The target is reactive intermediate/imine deaminase.

Target sequence: MQPVSGDPIVSLKPGAHQPGTRLTPADDVQFFLHPHPRSPFSEAVQVNNVLYISAMIGLDADGKVVEGLEAQTRQTLSNLAEILGKYGLGLEHVFKVTVMMTDMSKWSEFNKIYRTYFHPSRLPVRTAFGVAGLAFDALVELEVQAYIPASPEE

Starting binder sequence: GFYEATIRYRNLKGSMLQAARLARRKFVAAIEAEPGVTVKSLPGTVEGNTIRLNADVDIPDSVDEAAFMRRLLARLKRALQ

Predicted structure:
Amino acid sequence: MQPVSGDPIVSLKPGAHQPGTRLTPADDVQFFLHPHPRSPFSEAVQVNNVLYISAMIGLDADGKVVEGLEAQTRQTLSNLAEILGKYGLGLEHVFKVTVMMTDMSKWSEFNKIYRTYFHPSRLPVRTAFGVAGLAFDALVELEVQAYIPASPEE
Amino acid sequence: GFYEATIRYRNLKGSMLQAARLARRKFVAAIEAEPGVTVKSLPGTVEGNTIRLNADVDIPDSVDEAAFMRRLLARLKRALQ
Repeated sequence: MQPVSGDPIVSLKPGAHQPGTRLTPADDVQFFLHPHPRSPFSEAVQVNNVLYISAMIGLDADGKVVEGLEAQTRQTLSNLAEILGKYGLGLEHVFKVTVMMTDMSKWSEFNKIYRTYFHPSRLPVRTAFGVAGLAFDALVELEVQAYIPASPEE
Repeated sequence: GFYEATIRYRNLKGSMLQAARLARRKFVAAIEAEPGVTVKSLPGTVEGNTIRLNADVDIPDSVDEAAFMRRLLARLKRALQ
């Protein structure tokens, strides 16, 4: 990870009680809000040295789900790599993957593509299951968790 | 009491993940530099280039809260330079 630099503007004011979140000072929890303001979920949440990333589907730059399982698998993994890159991470930091598919009979087709995105000596743990449907009629959706390497300042 | 620090970067080099982690560490340290003051919780929210840290802080009744807030802000500004 690169060192942080920039010109921060800092202010302080009385805050508000946030119900349902009781943490200790050792716990480091930060919510990275989704850039679409009406999304009812964060883009990512950092909990200590783990980044939890909201599940993604194979949307292209125009916000359309690409056609076909192979294209969606590649697009979904590419979208995850892009989001991880936004946070200074990559697919190599992923240690857990959850796979949701609408047609588990295509598991072998999915795996053929999936395996090309991870180093065979550092494969994430994985859970996979079939679902009745996914948003936007997607065929596959992936959720990942990634570790955050220690920085020199830590 | 509850205190919200807002840290906004205009020309950030590095990731907002790294910036948010640094800001949290510095805010905790700035709060706990005050004698008798402890942090109970400090969740953060990041939107775009803005980090908001909302600290739940135990402050002794003997501490002038307005003066504490001025010292805290000064400490945090120095720590993030």

All structures and effects described here are computed, and none has been confirmed by experiment.

## Step 1: Leu22 and Met69

The binder receives lysine in place of Leu22 and histidine in place of Met69. Leu22, in helix 1, grazes target Glu153, while Met69, in helix 2, rests against target Leu12, Lys13 and Pro14. The pair is predicted to be beneficial and becomes the incumbent, the best design so far. Lys22 forms a salt bridge with Glu153, and His69 hydrogen-bonds to the Leu12 backbone. Either polar contact could account for the gain.

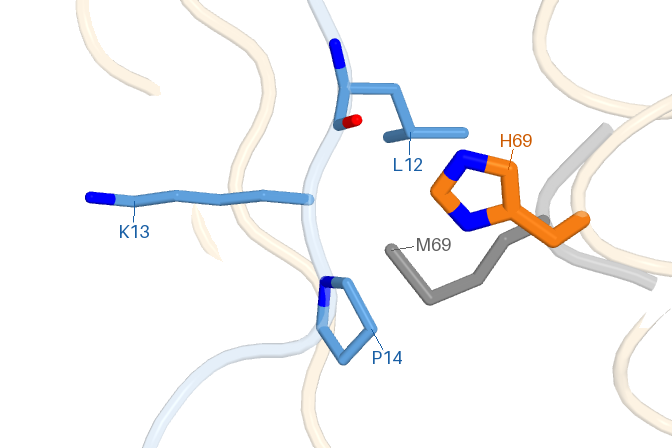
Histidine in place of Met69 beside target Leu12, Lys13 and Pro14, with the old side chain gray, the new one orange and the target blue. The close-ups each come from a single predicted structure, whose polar contacts are dashed; the text follows the consensus of the predictions, so the two can differ.

## Step 2: Ser15, Glu47 and Leu73

This step puts threonine in place of Ser15, aspartate in place of Glu47 and tryptophan in place of Leu73. Ser15, in a loop, hydrogen-bonds to the backbone of target Tyr87. Glu47, in strand 3, touches target Leu33, and Leu73, in helix 2, touches target Ser11 and Leu12. The variant is predicted to bind worse and is dropped. Thr15 loses the hydrogen bond, Asp47 keeps its contact, and Trp73 also reaches target Val10. The lost bond or the bulky ring may be responsible.

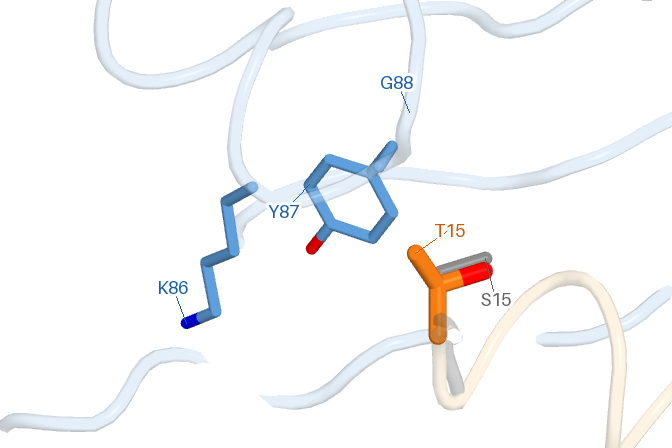
Threonine in place of Ser15, with target Lys86, Tyr87 and Gly88.

## Step 3: Thr6, Lys40 and Leu73

The mutations are isoleucine in place of Thr6, methionine in place of Lys40 and tryptophan in place of Leu73. Thr6, in strand 1, pairs through its backbone with target Ser11. Lys40, in strand 2, lies against target Arg22, and Leu73 against Ser11 and Leu12. The predicted effect is negative, so the incumbent stays. Ile6 preserves the pairing, Met40 only brushes the target, and Trp73 loses Ser11. Tryptophan, common to both setbacks, is a suspect.

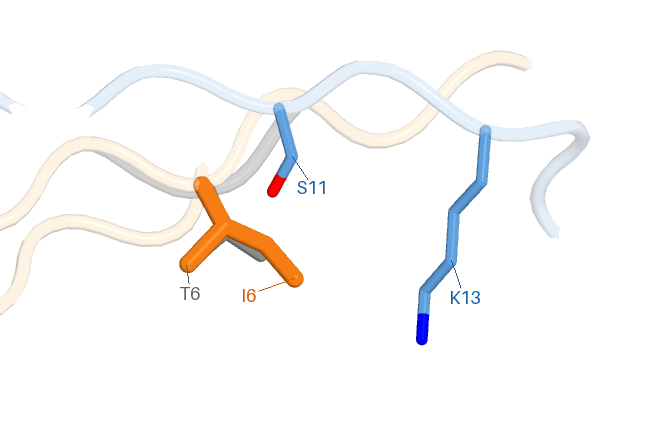
Isoleucine in place of Thr6, with target Ser11 and Lys13.

## Step 4: Thr6, Val39 and Glu47

Isoleucine in place of Thr6 is now combined with phenylalanine in place of Val39 and aspartate in place of Glu47. Thr6 pairs with target Ser11, Val39 in strand 2 hardly reaches target Pro25, and Glu47 touches Leu33. These mutations are predicted to strengthen binding, and all three are carried forward. Ile6 adds contact with target Lys13, Phe39 settles against Pro25, and Asp47 stays on Leu33, although binder Lys22 loses its salt bridge. Added nonpolar contact plausibly helps, since aromatic rings pack well on proline, but no single mutation can claim the credit.

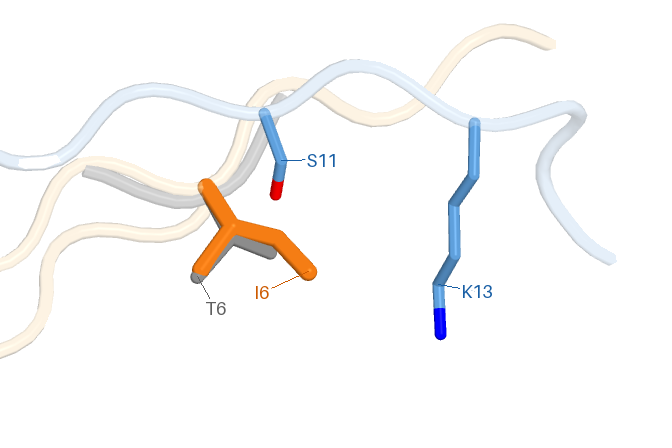
Isoleucine in place of Thr6, beside target Ser11 and Lys13.

## Step 5: Ser15 and Lys40

The binder takes threonine in place of Ser15, which bonds to target Tyr87, and methionine in place of Lys40, which touches target Arg22. The change is predicted to be neutral and is not kept. Thr15 retains packing without the hydrogen bond, and Met40 contacts target Arg22 and Thr24. Unless the two effects cancel, neither matters much, which adds to the suspicion of Trp73.

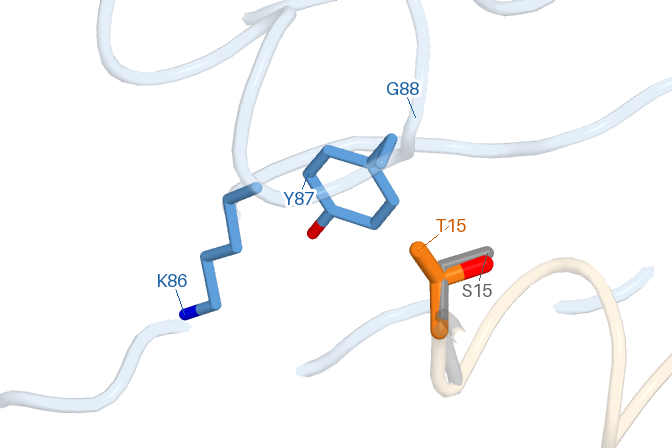
Threonine in place of Ser15, near target Lys86, Tyr87 and Gly88.

## Step 6: Ser15, Ala23 and Leu73

Threonine in place of Ser15 is joined by valine in place of Ala23 and tryptophan in place of Leu73. Ser15 bonds to target Tyr87, Leu73 touches Ser11 and Leu12, and Ala23, in helix 1, makes no lasting target contact. The combination is predicted to be deleterious and is discarded. Thr15 again lacks the hydrogen bond, Val23 remains out of contact, and Trp73 bonds to the backbone of target Val10. Tryptophan may be too large here, although it is never tested alone.

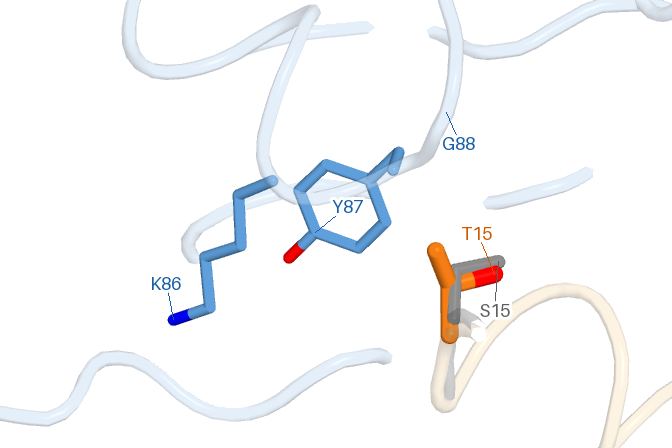
Threonine in place of Ser15, shown with target Lys86, Tyr87 and Gly88.

## Step 7: Phe2 and Phe27

This variant has threonine in place of Phe2 and valine in place of Phe27. Phe2, in strand 1, pairs with target Gly15 and covers Gly15, Ala16, His17 and Arg22. Phe27, in helix 1, grazes target Leu12. Binding is predicted to weaken, and the incumbent stands. Thr2 hydrogen-bonds to Gly15 but gives up the packing, while Val27 makes no steady contact. The smaller side chains probably leave too much surface uncovered.

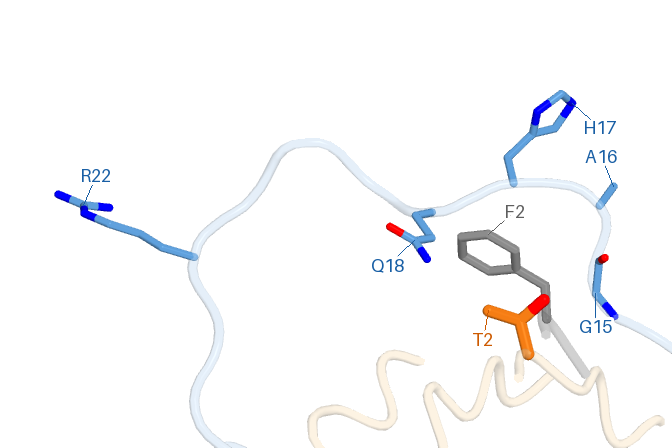
Threonine in place of Phe2, with target Gly15, Ala16, His17, Gln18 and Arg22.

## Step 8: Arg24

The only mutation is glutamate in place of Arg24. This helix 1 arginine hydrogen-bonds to the backbone of target Thr24, Pro25 and Asp27 and lies against Pro25 and Asp28. The variant is predicted to bind far worse and is rejected. No reliable pose emerges, so its contacts are unknown. Glutamate cannot donate hydrogen bonds to backbone carbonyls, and the two target aspartates would likely repel it.

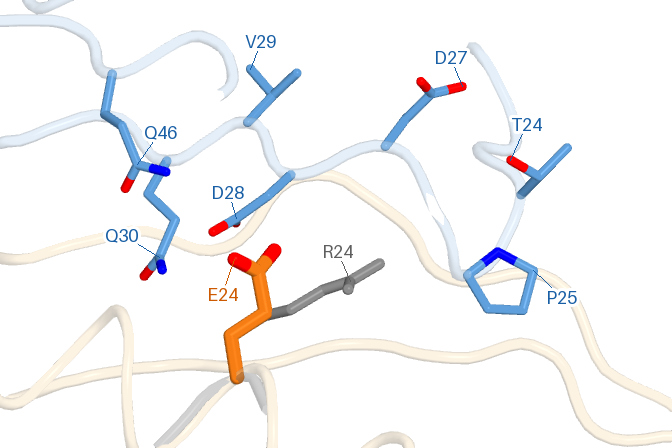
Glutamate in place of Arg24, overlaid on the earlier design's pose, with target Thr24, Pro25, Asp27, Asp28 and nearby residues.

## Step 9: Ser15 and Lys22

Here threonine in place of Ser15 accompanies leucine in place of Lys22. Ser15 bonds to target Tyr87, and Lys22 now only skims target Val4. The predicted effect is negligible, leaving the incumbent unchanged. Thr15 keeps just its packing, and Leu22 rests on Val4. A charge at position 22 seems dispensable in this background.

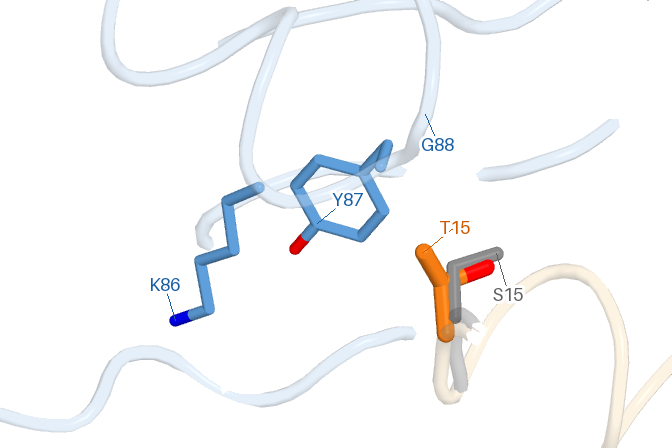
Threonine in place of Ser15, alongside target Lys86, Tyr87 and Gly88.

## Step 10: Leu76

The binder receives tyrosine in place of Leu76, a helix 2 residue that touches target Val10. The mutation is predicted to be beneficial, and this design becomes the incumbent. Tyr76 touches the same valine. Elsewhere, binder Arg24 gains a salt bridge with target Asp28 and binder Phe27 closes on target Leu12, while binder Glu4 loses its salt bridge with target Lys13. The larger ring may cover Val10 better or subtly reseat the binder.

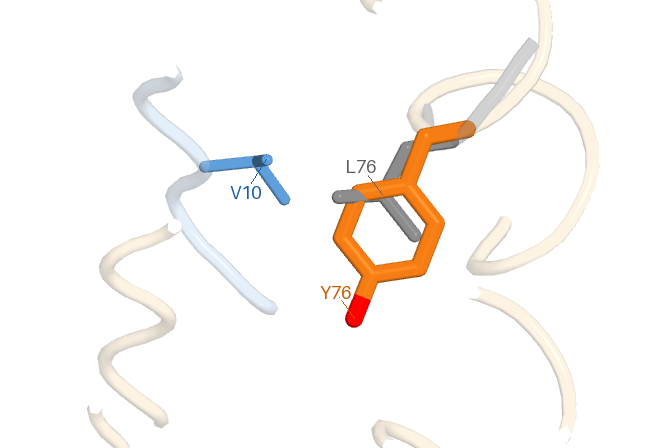
Tyrosine in place of Leu76, with target Val10.

## Step 11: Pro43 and Asp47

The mutations are isoleucine in place of Pro43 and glutamate in place of Asp47. Pro43, in a loop, nestles against target Leu23, Val29 and Phe31, and Asp47 touches Leu33. The pair is predicted to weaken binding and is set aside. Ile43 trades Val29 for target Pro19, Glu47 stays on Leu33, and binder Ser41 loses its backbone pairing with Leu23. Proline may hold the loop in shape, though the glutamate could also contribute.

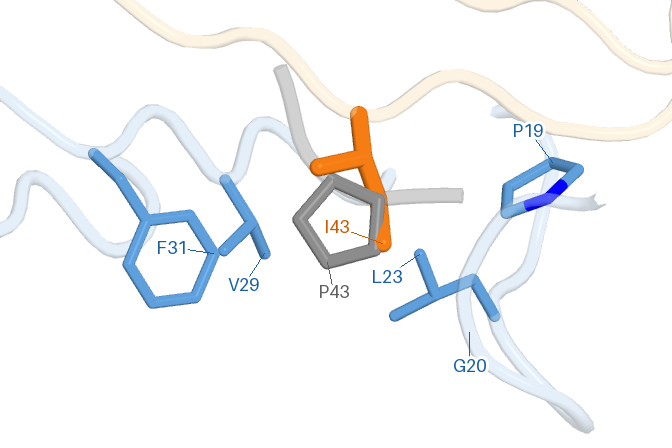
Isoleucine in place of Pro43, with target Pro19, Gly20, Leu23, Val29 and Phe31.

## Step 12: Phe2 and Phe39

This step places proline instead of Phe2 and valine in place of Phe39. Phe2 spans target Gly15 through Gln18, and Phe39 lies on target Pro25. The predicted effect is negative, so both phenylalanines stay. Pro2 contacts only Gly15, and Val39 scarcely reaches Pro25. Lost aromatic packing is the likely cause, but its division between the two sites is unknown.

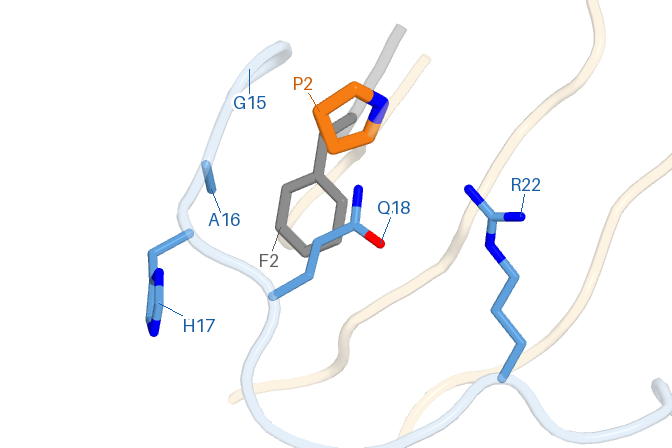
Proline in place of Phe2, with target Gly15, Ala16, His17, Gln18 and Arg22.

## Step 13: Leu12

The binder takes asparagine in place of Leu12, a loop residue packed against target Val4. This is predicted to be strongly deleterious and is not retained. Asn12 makes only glancing contact, and neighbouring binder Lys13 loses its backbone pairing with target Ser5. The leucine probably provides a hydrophobic anchor for the target's N-terminal segment that a polar amide cannot.

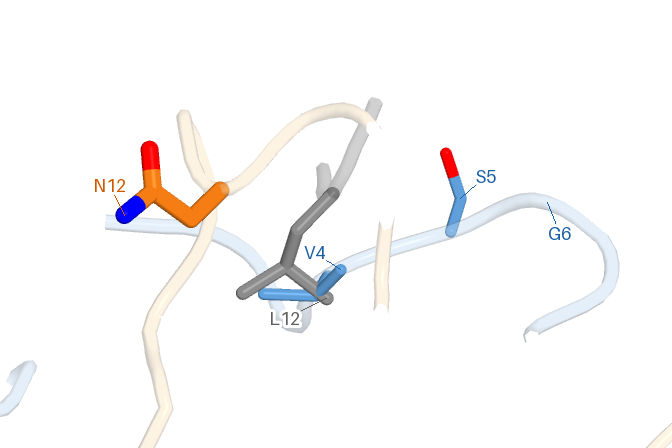
Asparagine in place of Leu12, with target Val4, Ser5 and Gly6.

## Step 14: Ile6

Next comes tyrosine in place of Ile6, whose backbone pairs with target Ser11. Binding is predicted to weaken sharply, and isoleucine remains. Tyr6 keeps the pairing, and the contacts do not explain so large a loss. The site may prefer compact, beta-branched residues such as threonine and isoleucine.

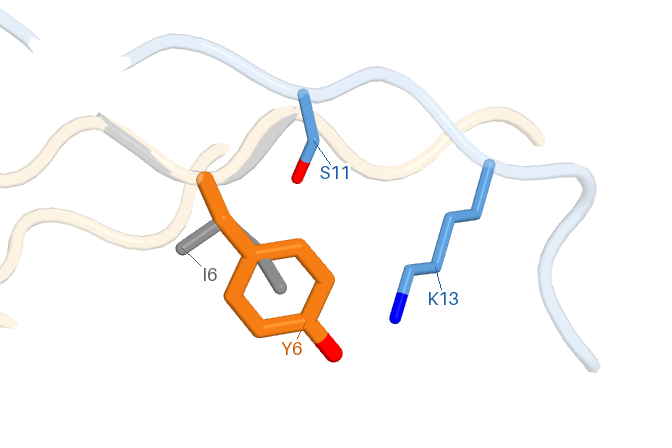
Tyrosine in place of Ile6, with target Ser11 and Lys13.

## Step 15: Ser41

This variant carries phenylalanine in place of Ser41, a loop residue that pairs with the backbone of target Leu23. It is predicted to bind worse and is dropped. Phe41 preserves the pairing but adds no packing of its own, while binder Ala20 loses contact with target Gln30 and Phe32. The ring may shift the fit, though the contacts give no clear cause.

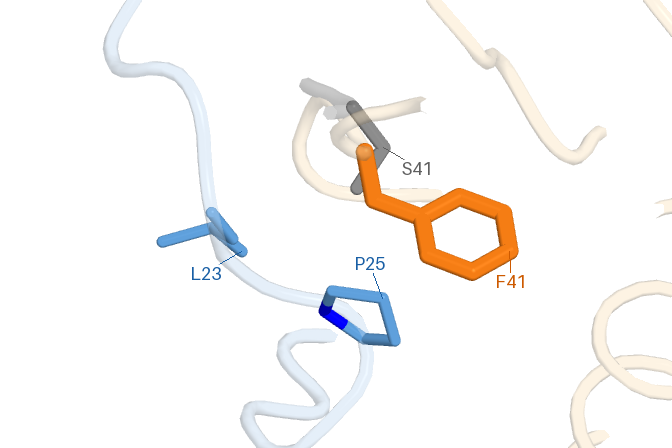
Phenylalanine in place of Ser41, with target Leu23 and Pro25.

## Step 16: Met16 and Leu72

The mutations are asparagine in place of Met16 and phenylalanine in place of Leu72. Met16, in helix 1, grazes target Phe32, and Leu72, in helix 2, touches target Leu12. The predicted effect is strongly negative, and the incumbent is retained. Asn16 packs against Phe32 and Phe72 against Leu12, but binder Phe27 loses its contact with Leu12. Either a polar group beside an aromatic ring or crowding around Leu12 could be the cause.

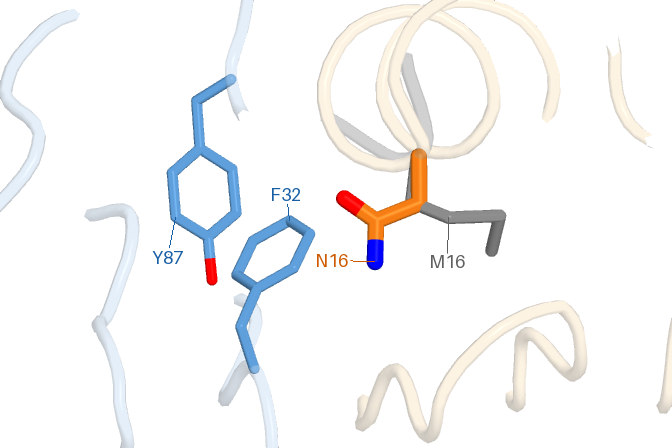
Asparagine in place of Met16, with target Phe32 and Tyr87.

## What the target favors

The best design is that of step 10, with Ile6, Lys22, Phe39, Asp47, His69 and Tyr76. It is predicted to bind far better than the starting binder, with a confidently modelled interface.

Final binder sequence: GFYEAIIRYRNLKGSMLQAARKARRKFVAAIEAEPGVTFKSLPGTVDGNTIRLNADVDIPDSVDEAAFHRRLLARYKRALQ

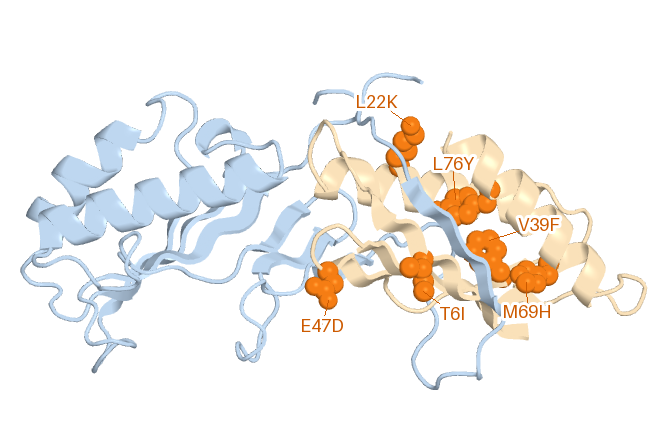
The final complex, with the target pale blue, the binder pale orange and side chains that differ from the start as orange spheres.

The predictions favor a binder that pairs backbone to backbone with the target, using strand 1 along target Ile9 to Gly15 and strand 3 along target Val29 to Leu33. Binder Leu17, never varied, sits against target Phe32, Leu51, Tyr87 and Ile148.

Single mutations give the clearest guidance for the binder. They favor arginine at 24 near target Asp27 and Asp28, hydrophobic leucine at 12 against target Val4, and tyrosine at 76 over target Val10. Combined mutations suggest, less firmly, aromatic rings at 2 and 39, proline at 43, and histidine at 69 with leucines at 72 and 73 around target Leu12. Positions 15, 22 and 40 appear more tolerant.

The predictions argue against negative charge at 24, a polar amide at 12 and aromatic rings at 6 or 41. Tryptophan at 73 and the pairing of asparagine at 16 with phenylalanine at 72 also fare poorly.